The target is a PARP catalytic domain-containing protein from Clupeocephala.

Target sequence: KEFFIDEKEFFDPDYDFDFTNLSDSADCMRGNETYERPKGWYRMALKVKGKYPEGDAWLGTNGWRSNSVPGEWPVSYHGTGLEGERGIISSHYKAGDGQVYGRGIYSTPELHEAEKYSKTFTSGSTGKTYTVIMQNRINPKKRQICDKYWLIPVPEGTSADEEKRIVESSIRPYGVLIKE

Starting nanobody, numbered sequentially along the chain: QVQLQESGGGLVQPGGSLRLSCAASGFTSSIIGTGWFRQAPGKEREFVAASNRSGRRTNYADSVKGRFTISTDNAKNTVYLQMNSLNSGDTAVYYCAAEALFILKGFILIFDTYWGQGTQVTVSS

A model of the two together, with the target as the first chain:
């Protein structure tokens, strides 16, 4: 697929987090849901503060991760697949056909469920292997809870522009998780 | 979009030590791992050492274990290879490598590998 350099998402290293080395046993709450911290993963944080006109409440106060802030969204995970033979991994927040609980964007609060369907990428240049998972906040007023999955419905026939608008109001990535 | 420049190569006696440096510039916040490779004349490029972004997970080729140490200085965006107890089998051009992850809108992830130009290390008696 084509790369649009002017459309690059920027990382925010101040909010990176190394979950591979923390034995923090305290479970957390985010948006009235249990937050399964991604132990064993490294987070490259996305630059998301100030990105939306409604402010940052969906993300929690000043990036602090607790359930004490009204309006914050719970955490979900979205797996990644490979497109093409090498060097391109996509996590499309785009509705697919033939989905079990209807057409829409699927994510899950359960990290291992998202990992189950993600592909391992091996660098042809260095031989290192990686698995990548997207970490999101998802609007609890927009999701449907379907067993292990939280679904943002996107009706058949929705235009590409409207689907993008639905996604932006419903599910927002804030970290890219990497496991080696 | 990531540029790497090695330095610190040179001529050294057997048993000696040398420290290679690799300065990174450009989109260094996208780097997820770094490493060192080497290539002797007539041989294929071979793995020497690698480090993850945090510096806490490292691995080494068996031929250099215990003698070489990879490290990073995040304030300087610089990766080092400390080479001790050098022998003639270590003579090679040493290359710094970085793997970078870029994310585009629509959340398309691109892995890319960047290489330095190499620095010559020669161990001679």
């Amino acid at each position: 697929k084509e790369f649009f350099i002017d459309e690059k998402e920027f990382f925010d290293p101040d909010y990176d987090f190394d979950f591979t080395n923390l034995s923090d046993s305290a479970d957390c709450m985010r948006g009235n849901e249990t937050y399964e911290r991604p132990k064993g993963w490294y987070r490259m944080a996305l630059k998301v503060k100030g990105k939306y006109p409604e402010g940052d409440a969906w993300l929690g106060t000043n990036g602090w991760r607790s359930n004490s802030v009204p309006g914050e969204w719970p955490v979900s995970y979205h797996g990644t697949g490979l497109e093409g033979e090498r060097g391109i991994i996509s996590s499309h927040y785009k509705a697919g056909d033939g989905q079990v609980y209807g057409r829409g964007i699927y994510s899950t609060p359960e990290l291992h469920e998202a990992e189950k369907y993600s592909k391992t990428f091996t660098s042809g240049s260095t031989g290192k292997t990686y698995t990548v998972i997207m970490q999101n906040r998802i609007n609890p007023k927009k999701r449907q809870i379907c067993d292990k999955y939280w679904l943002i419905p996107v009706p058949e026939g929705t235009s590409a522009d409207e689907e993008k608008r639905i996604v932006e109001s419903s599910i927002r990535p804030y970290g890219v998780l990497i496991k080696e | 979009q990531v540029q790497l420049q090695e330095s610190g190569g040179g001529l050294v006696q057997p048993g000696g030590s040398l420290r290679l440096s690799c300065a990174a510039s450009g989109f260094t916040s996208s780097i997820i791992g770094t490493g060192w490779f080497r290539q002797a004349p007539g041989k294929e490029r071979e793995f020497v050492a690698a480090s993850n972004r945090s510096g806490r997970r490292t691995n080494y080729a068996d031929s250099v274990k215990g003698r070489f140490t990879i490290s990073t200085d995040n304030a300087k965006n610089t990766v080092y290879l400390q080479m001790n107890s050098l022998n003639s089998g270590d003579t090679a051009v040493y290359y710094c490598a970085a793997e970078a992850l870029f994310i585009l809108k629509g959340f398309i992830l691109i892995f890319d590998t960047y290489w330095g130009q190499g620095t010559q290390v020669t161990v001679s008696s």

Every structure and binding effect here is a computational prediction, and none is measured.

Step 1. If only mutations that improve binding are worth keeping, does L104E + G106Y qualify?

Result: It doesn't; predicted binding is about flat, so the starting design stays. In the binder's CDR3, Leu104 rests against the target's Phe3 and Gly106 grazes its Ser91, while neither replacement holds a steady contact. The binder's Phe107 picks up Phe3, which may offset the loss.

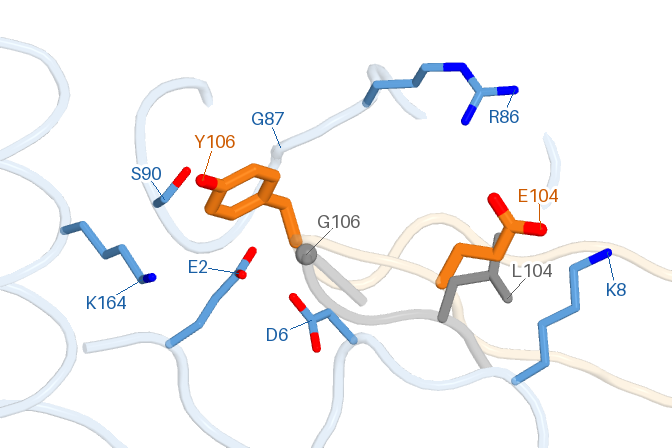
L104E + G106Y near the target's Glu2, Asp6 and Ser90, with old side chains gray, new ones orange and target residues blue. Dashes in these pictures mark polar contacts in a single prediction; the description keeps to bonds found in a majority of the models.

Step 2. Does F27R + R57A help or harm binding?

Result: It harms predicted binding and is dropped. In CDR1, Phe27 has no stable contact, but Arg27 puts a positive charge near the target's Lys8, a plausible source of repulsion. In CDR2, Ala57 gives up the arginine's faint contact with the target's Glu180.

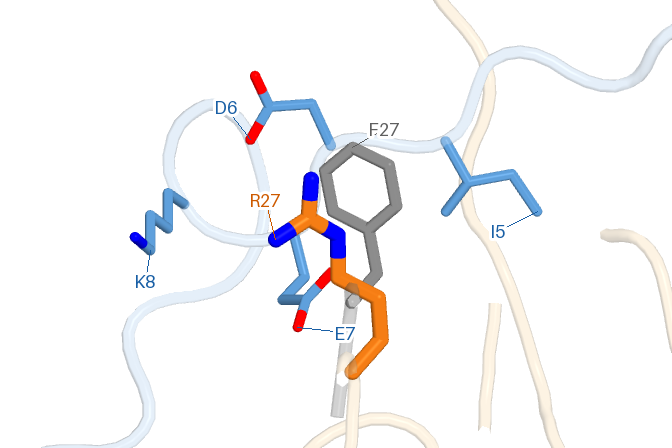
F27R beside the target's Asp6, Glu7 and Lys8.

Step 3. Is K105P + F111L any cause for concern?

Result: No, it is expected to enhance binding, and it becomes the best design so far. Neither lysine nor proline at CDR3 position 105 engages the target steadily, though proline may stiffen the loop. Phe111 lies against the target's Phe121 and Tyr130, whereas Leu111 keeps only Tyr130. Elsewhere, the binder's Phe27 gains a backbone hydrogen bond to the target's Glu7. Neither mutation can take sole credit.

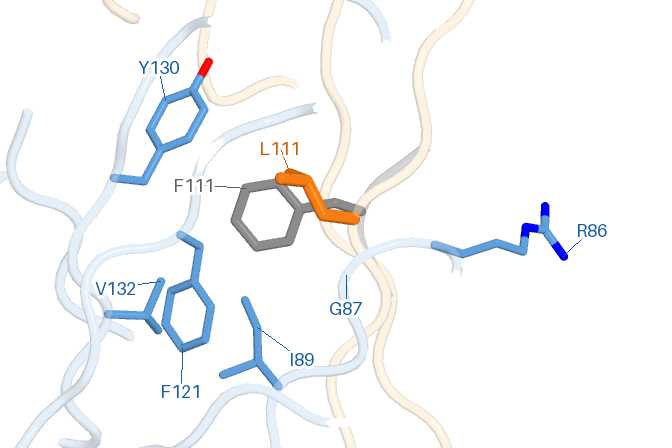
F111L with the target's Phe121, Tyr130 and Val132.

Step 4. Does S30F + S51W earn a place by improving binding?

Result: It doesn't; predicted binding falls sharply. In CDR1, Phe30 only brushes the target, as Ser30 does. In CDR2, Trp51 loses the serine's backbone hydrogen bond to the target's Lys128. The binder shifts, breaking its Arg56 salt bridge to the target's Asp18, which suggests the added bulk fits poorly.

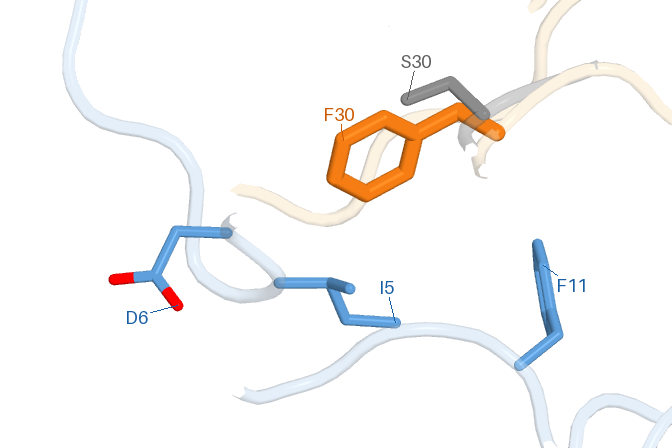
S30F near the target's Ile5, Asp6 and Phe11, with the old binder overlaid on the new pose.

Step 5. Put plainly, is R56S + L111F a help or a harm?

Result: A harm, by prediction, so it is set aside. CDR2's Arg56 forms a salt bridge with the target's Asp18 and leans on its Asn21. Ser56 instead hydrogen-bonds to the target's Asp18 and Thr20, probably a poor trade for a charge pair. Phe111 touches more of the target than leucine, including Phe121 and Ser123, without rescuing the design.

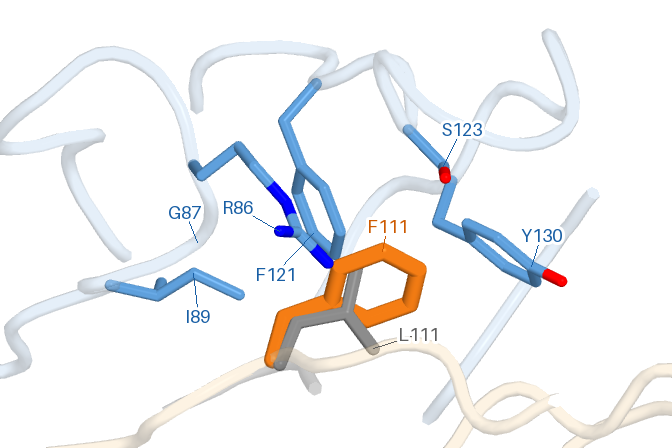
L111F among the target's Gly87, Phe121, Ser123 and Tyr130.

Step 6. Should we worry about what G33E does to binding?

Result: No, modelled binding improves, making this the best design so far. CDR1's Gly33 scarcely reaches the target's Lys128 and Tyr130. Glu33 forms a salt bridge with that lysine and hydrogen-bonds to the target's Ser123, Thr126 and Tyr130, a cluster of hydroxyls well suited to a carboxylate. The pose shifts: CDR1 loses its backbone bonds to the target's Glu7, while framework Phe37 and Phe47 settle against the target's Ser125 and Thr126.

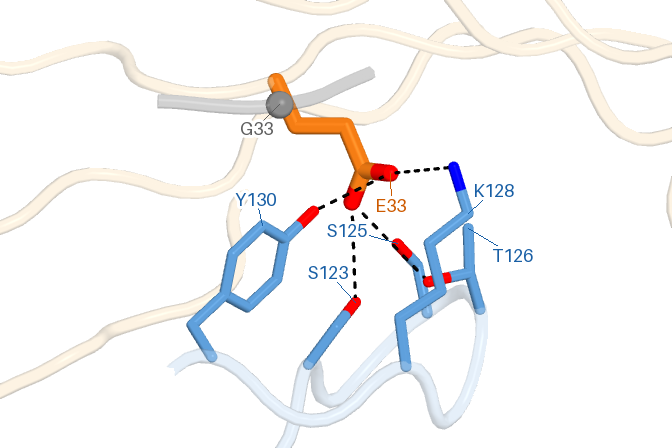
G33E with the target's Ser123, Thr126, Lys128 and Tyr130.

Step 7. Does S54L + L109D qualify as an improvement?

Result: It doesn't; computed binding drops steeply. CDR2 position 54 rests on the target's Tyr42 either way. CDR3's Leu109 covers the target's Phe121 and Val132, but Asp109 keeps only Phe121, and placing a charge on this hydrophobic patch is likely costly. The binder's Glu33 also loses its bond to the target's Ser123.

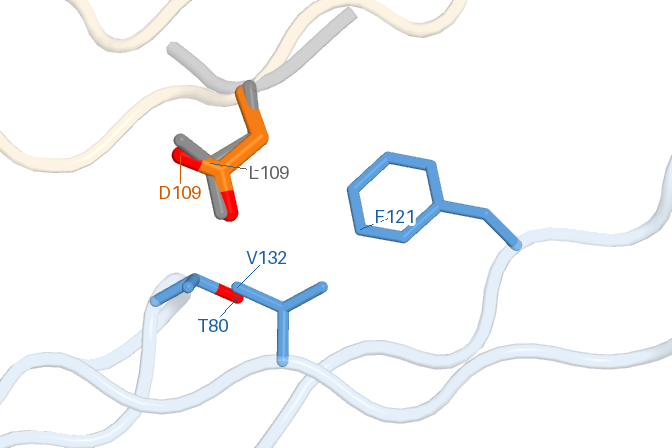
L109D beside the target's Thr80, Phe121 and Val132.

Step 8. Which way does E99N + F102Y move binding, if at all?

Result: Far down, in the prediction, so it is discarded. CDR3's Glu99 hydrogen-bonds to the target's Ser123 and Ser125 and to the backbone of Gly124 and Ser125. Shorter, neutral Asn99 keeps the serine bonds but loses the backbone ones, suggesting that this loop prefers glutamate's reach and charge. Binder position 102 makes no lasting contact with either ring.

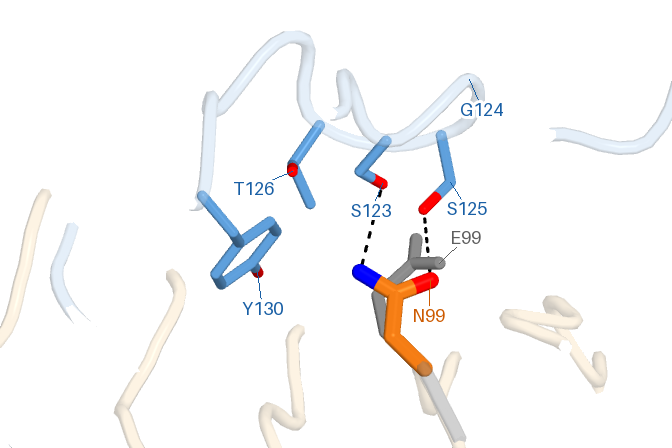
E99N at the target's Ser123, Gly124 and Ser125.

Step 9. Is there reason to be wary of F27I + L101F?

Result: Yes, binding is predicted to worsen, and the pair is dropped. Binder position 27 lies against the target's Glu7 before and after. CDR3's Leu101 only skims the target's Phe11, Val176 and Ile178, while Phe101 presses on all three plus Met44 and Ile89. The larger ring may unseat other contacts, since the binder's Glu33 loses the target's Ser123 and its Arg57 loses a salt bridge to Glu180.

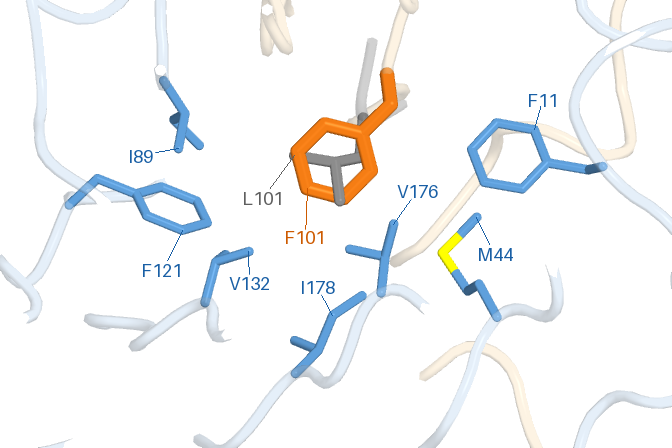
L101F among the target's Phe11, Met44, Ile89, Val176 and Ile178.

Step 10. Keeping only gains in binding, do we keep F27Y + L109Y?

Result: We don't; modelled binding is much weaker. The binder's Tyr27 trades the target's Glu7 for Lys8. Tyr109 adds the target's Thr80 and Met134 to leucine's contacts, yet the binder's Glu33 loses its bonds to the target's Ser123 and Thr126. Tyrosine may be too bulky here, though the two mutations' effects are not separated.

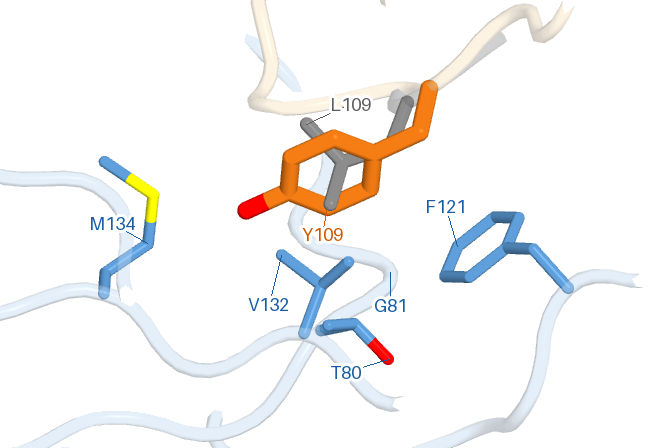
L109Y with the target's Thr80, Phe121, Val132 and Met134.

Step 11. Does A97L + L109T help binding or hurt it?

Result: It hurts predicted binding and is not kept. At the base of CDR3, position 97 hardly meets the target's Ser125 as either residue. Smaller, more polar Thr109 only grazes the target's Phe121 and Val132, which leucine covers. All three replacements for Leu109 come in losing pairs, suggesting, without proving, that a midsized hydrophobic side chain fits best.

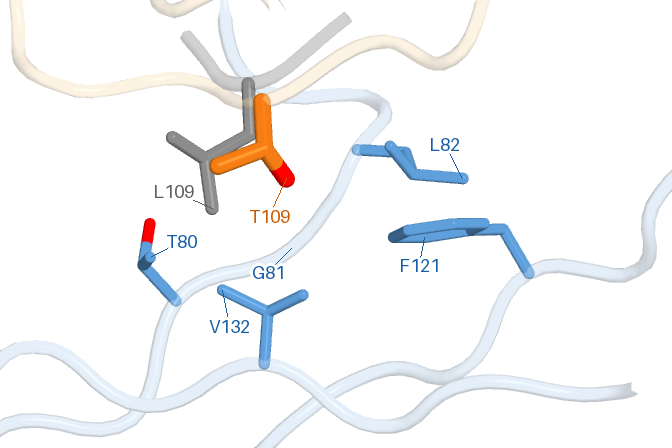
L109T near the target's Gly81, Phe121 and Val132.

Step 12. Need we be concerned about L111F on its own?

Result: Yes, binding is expected to weaken, so leucine stays. The binder's Leu111 now touches just the target's Phe121, and phenylalanine adds Ser123 and Tyr130. However, the binder's Glu33 loses its bonds to the target's Ser123 and Thr126, and Glu99 loses the target's Gly124 backbone. The ring seems to crowd this polar network, and the single mutation supports a role for leucine in step 3's gain.

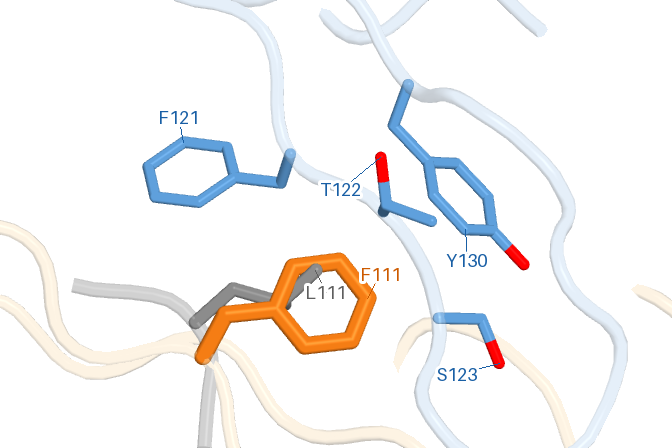
L111F beside the target's Phe121, Ser123 and Tyr130.

Step 13. Does F27Y + G106T make the cut as a gain?

Result: It doesn't; computed binding goes down. The binder's Tyr27 keeps phenylalanine's contact with the target's Glu7, and Thr106 loses glycine's light touch on the target's Ile89 and Ser90. The binder's Glu33 again lets go of the target's Ser123, but the local changes offer little explanation.

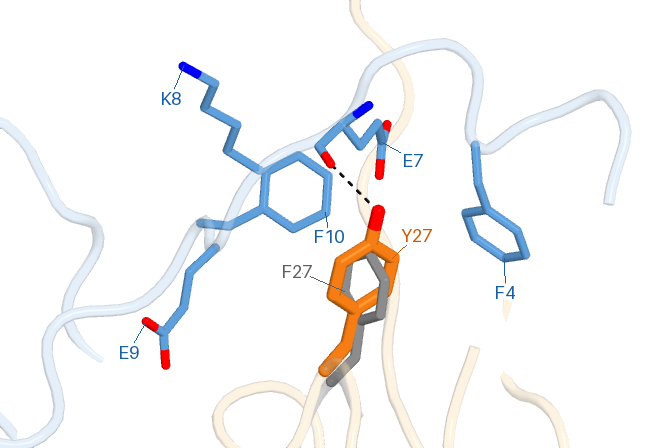
F27Y near the target's Phe4, Glu7 and Lys8.

Step 14. Is R57S + F107Y good or bad for binding?

Result: Good, by prediction, and it becomes the best design so far. CDR2's Ser57 replaces a salt bridge to the target's Glu180 with a hydrogen bond, and the binder's Asn52 adds another. CDR3's Tyr107 keeps phenylalanine's hold on the target's Met134 and Pro173 and swaps Ser91 for aromatic Phe10. Either change could drive the gain, which comes even though the binder's Glu33 loses its salt bridge to the target's Lys128.

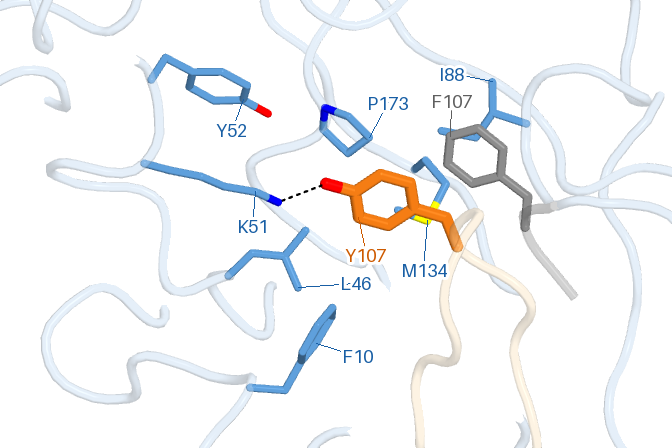
F107Y with the target's Phe10, Met134 and Pro173.

Step 15. Should R56S + E99A worry us?

Result: Yes, binding is predicted to worsen greatly, so it is rejected. The binder's Ser56 loses arginine's salt bridge to the target's Asp18, and Ala99 cannot make glutamate's hydrogen bonds to the target's loop from Ser123 to Ser125. Two polar anchors vanish together, echoing steps 5 and 8, though their shares of the loss are unknown.

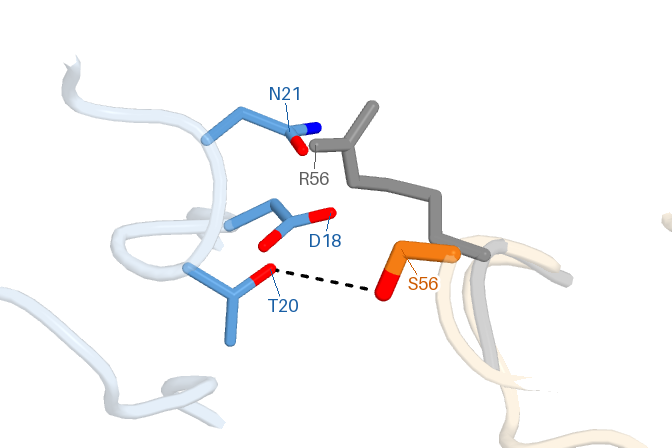
R56S near the target's Asp18, Thr20 and Asn21.

Step 16. If only improvements count, does S30G + L104G qualify?

Result: It doesn't; predicted binding is essentially unchanged, and the best design so far stands. Gly30 loosens serine's contact with the target's Phe11, which the binder's Phe27 picks up. Leu104 only brushes the target's Glu2, Phe3 and Phe4, so glycine appears to give up little, consistent with step 1.

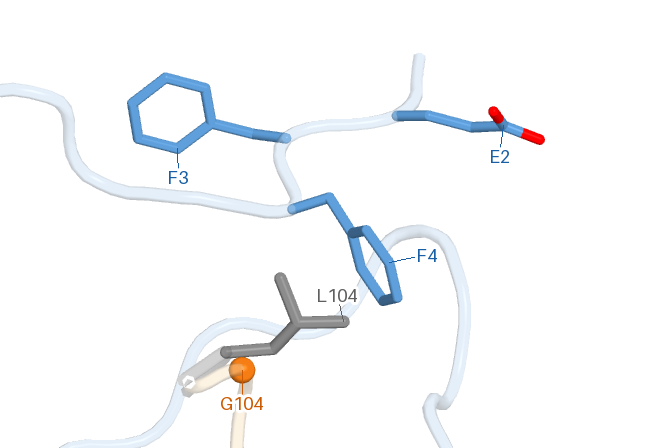
L104G beside the target's Glu2, Phe3 and Phe4.

The best design overall comes from step 14 and carries G33E + R57S + K105P + F107Y + F111L. It is predicted to bind far better than the starting nanobody, with a confidently modelled interface.

Final sequence: QVQLQESGGGLVQPGGSLRLSCAASGFTSSIIETGWFRQAPGKEREFVAASNRSGRSTNYADSVKGRFTISTDNAKNTVYLQMNSLNSGDTAVYYCAAEALFILPGYILILDTYWGQGTQVTVSS

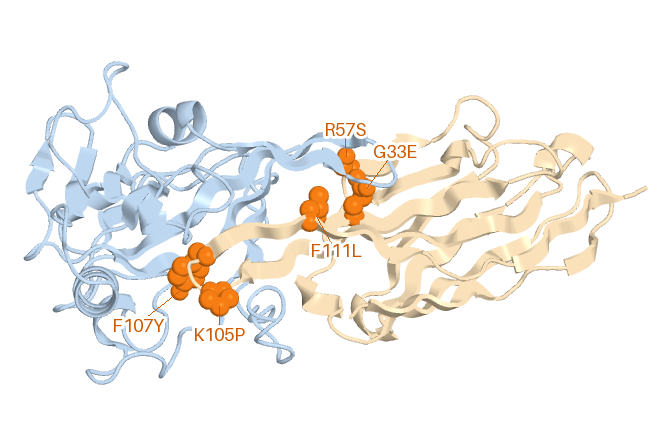
The final complex, with the target pale blue, the binder pale orange and side chains that differ from the start as orange spheres.

Against this target, the predictions favor glutamates at binder positions 33 and 99, hydrogen-bonding to the target's loop from Ser123 to Thr126 and to nearby Tyr130. In CDR2 they favor arginines at 53 and 56, facing the target's Asp16 and Asp18, and small polar residues at 52 and 57, facing its Glu180.

Hydrophobic packing completes the modelled interface. The binder's Ile32 meets the target's Met44, Tyr130 and Ile178, an aromatic ring at 107 meets its Phe10, Met134 and Pro173, and leucines at 109 and 111 share its Phe121. Binder position 104 appears tolerant.

The predictions disfavor phenylalanine at binder position 111. Less certainly, since these mutations come in pairs, they disfavor charged, small polar or bulky residues at 109, removing the charge at 56 or 99, a positive charge at 27, and large rings at 30, 51 or 101. Extra contact area tends not to pay when it disturbs the hydrogen bonds around the target's Ser123.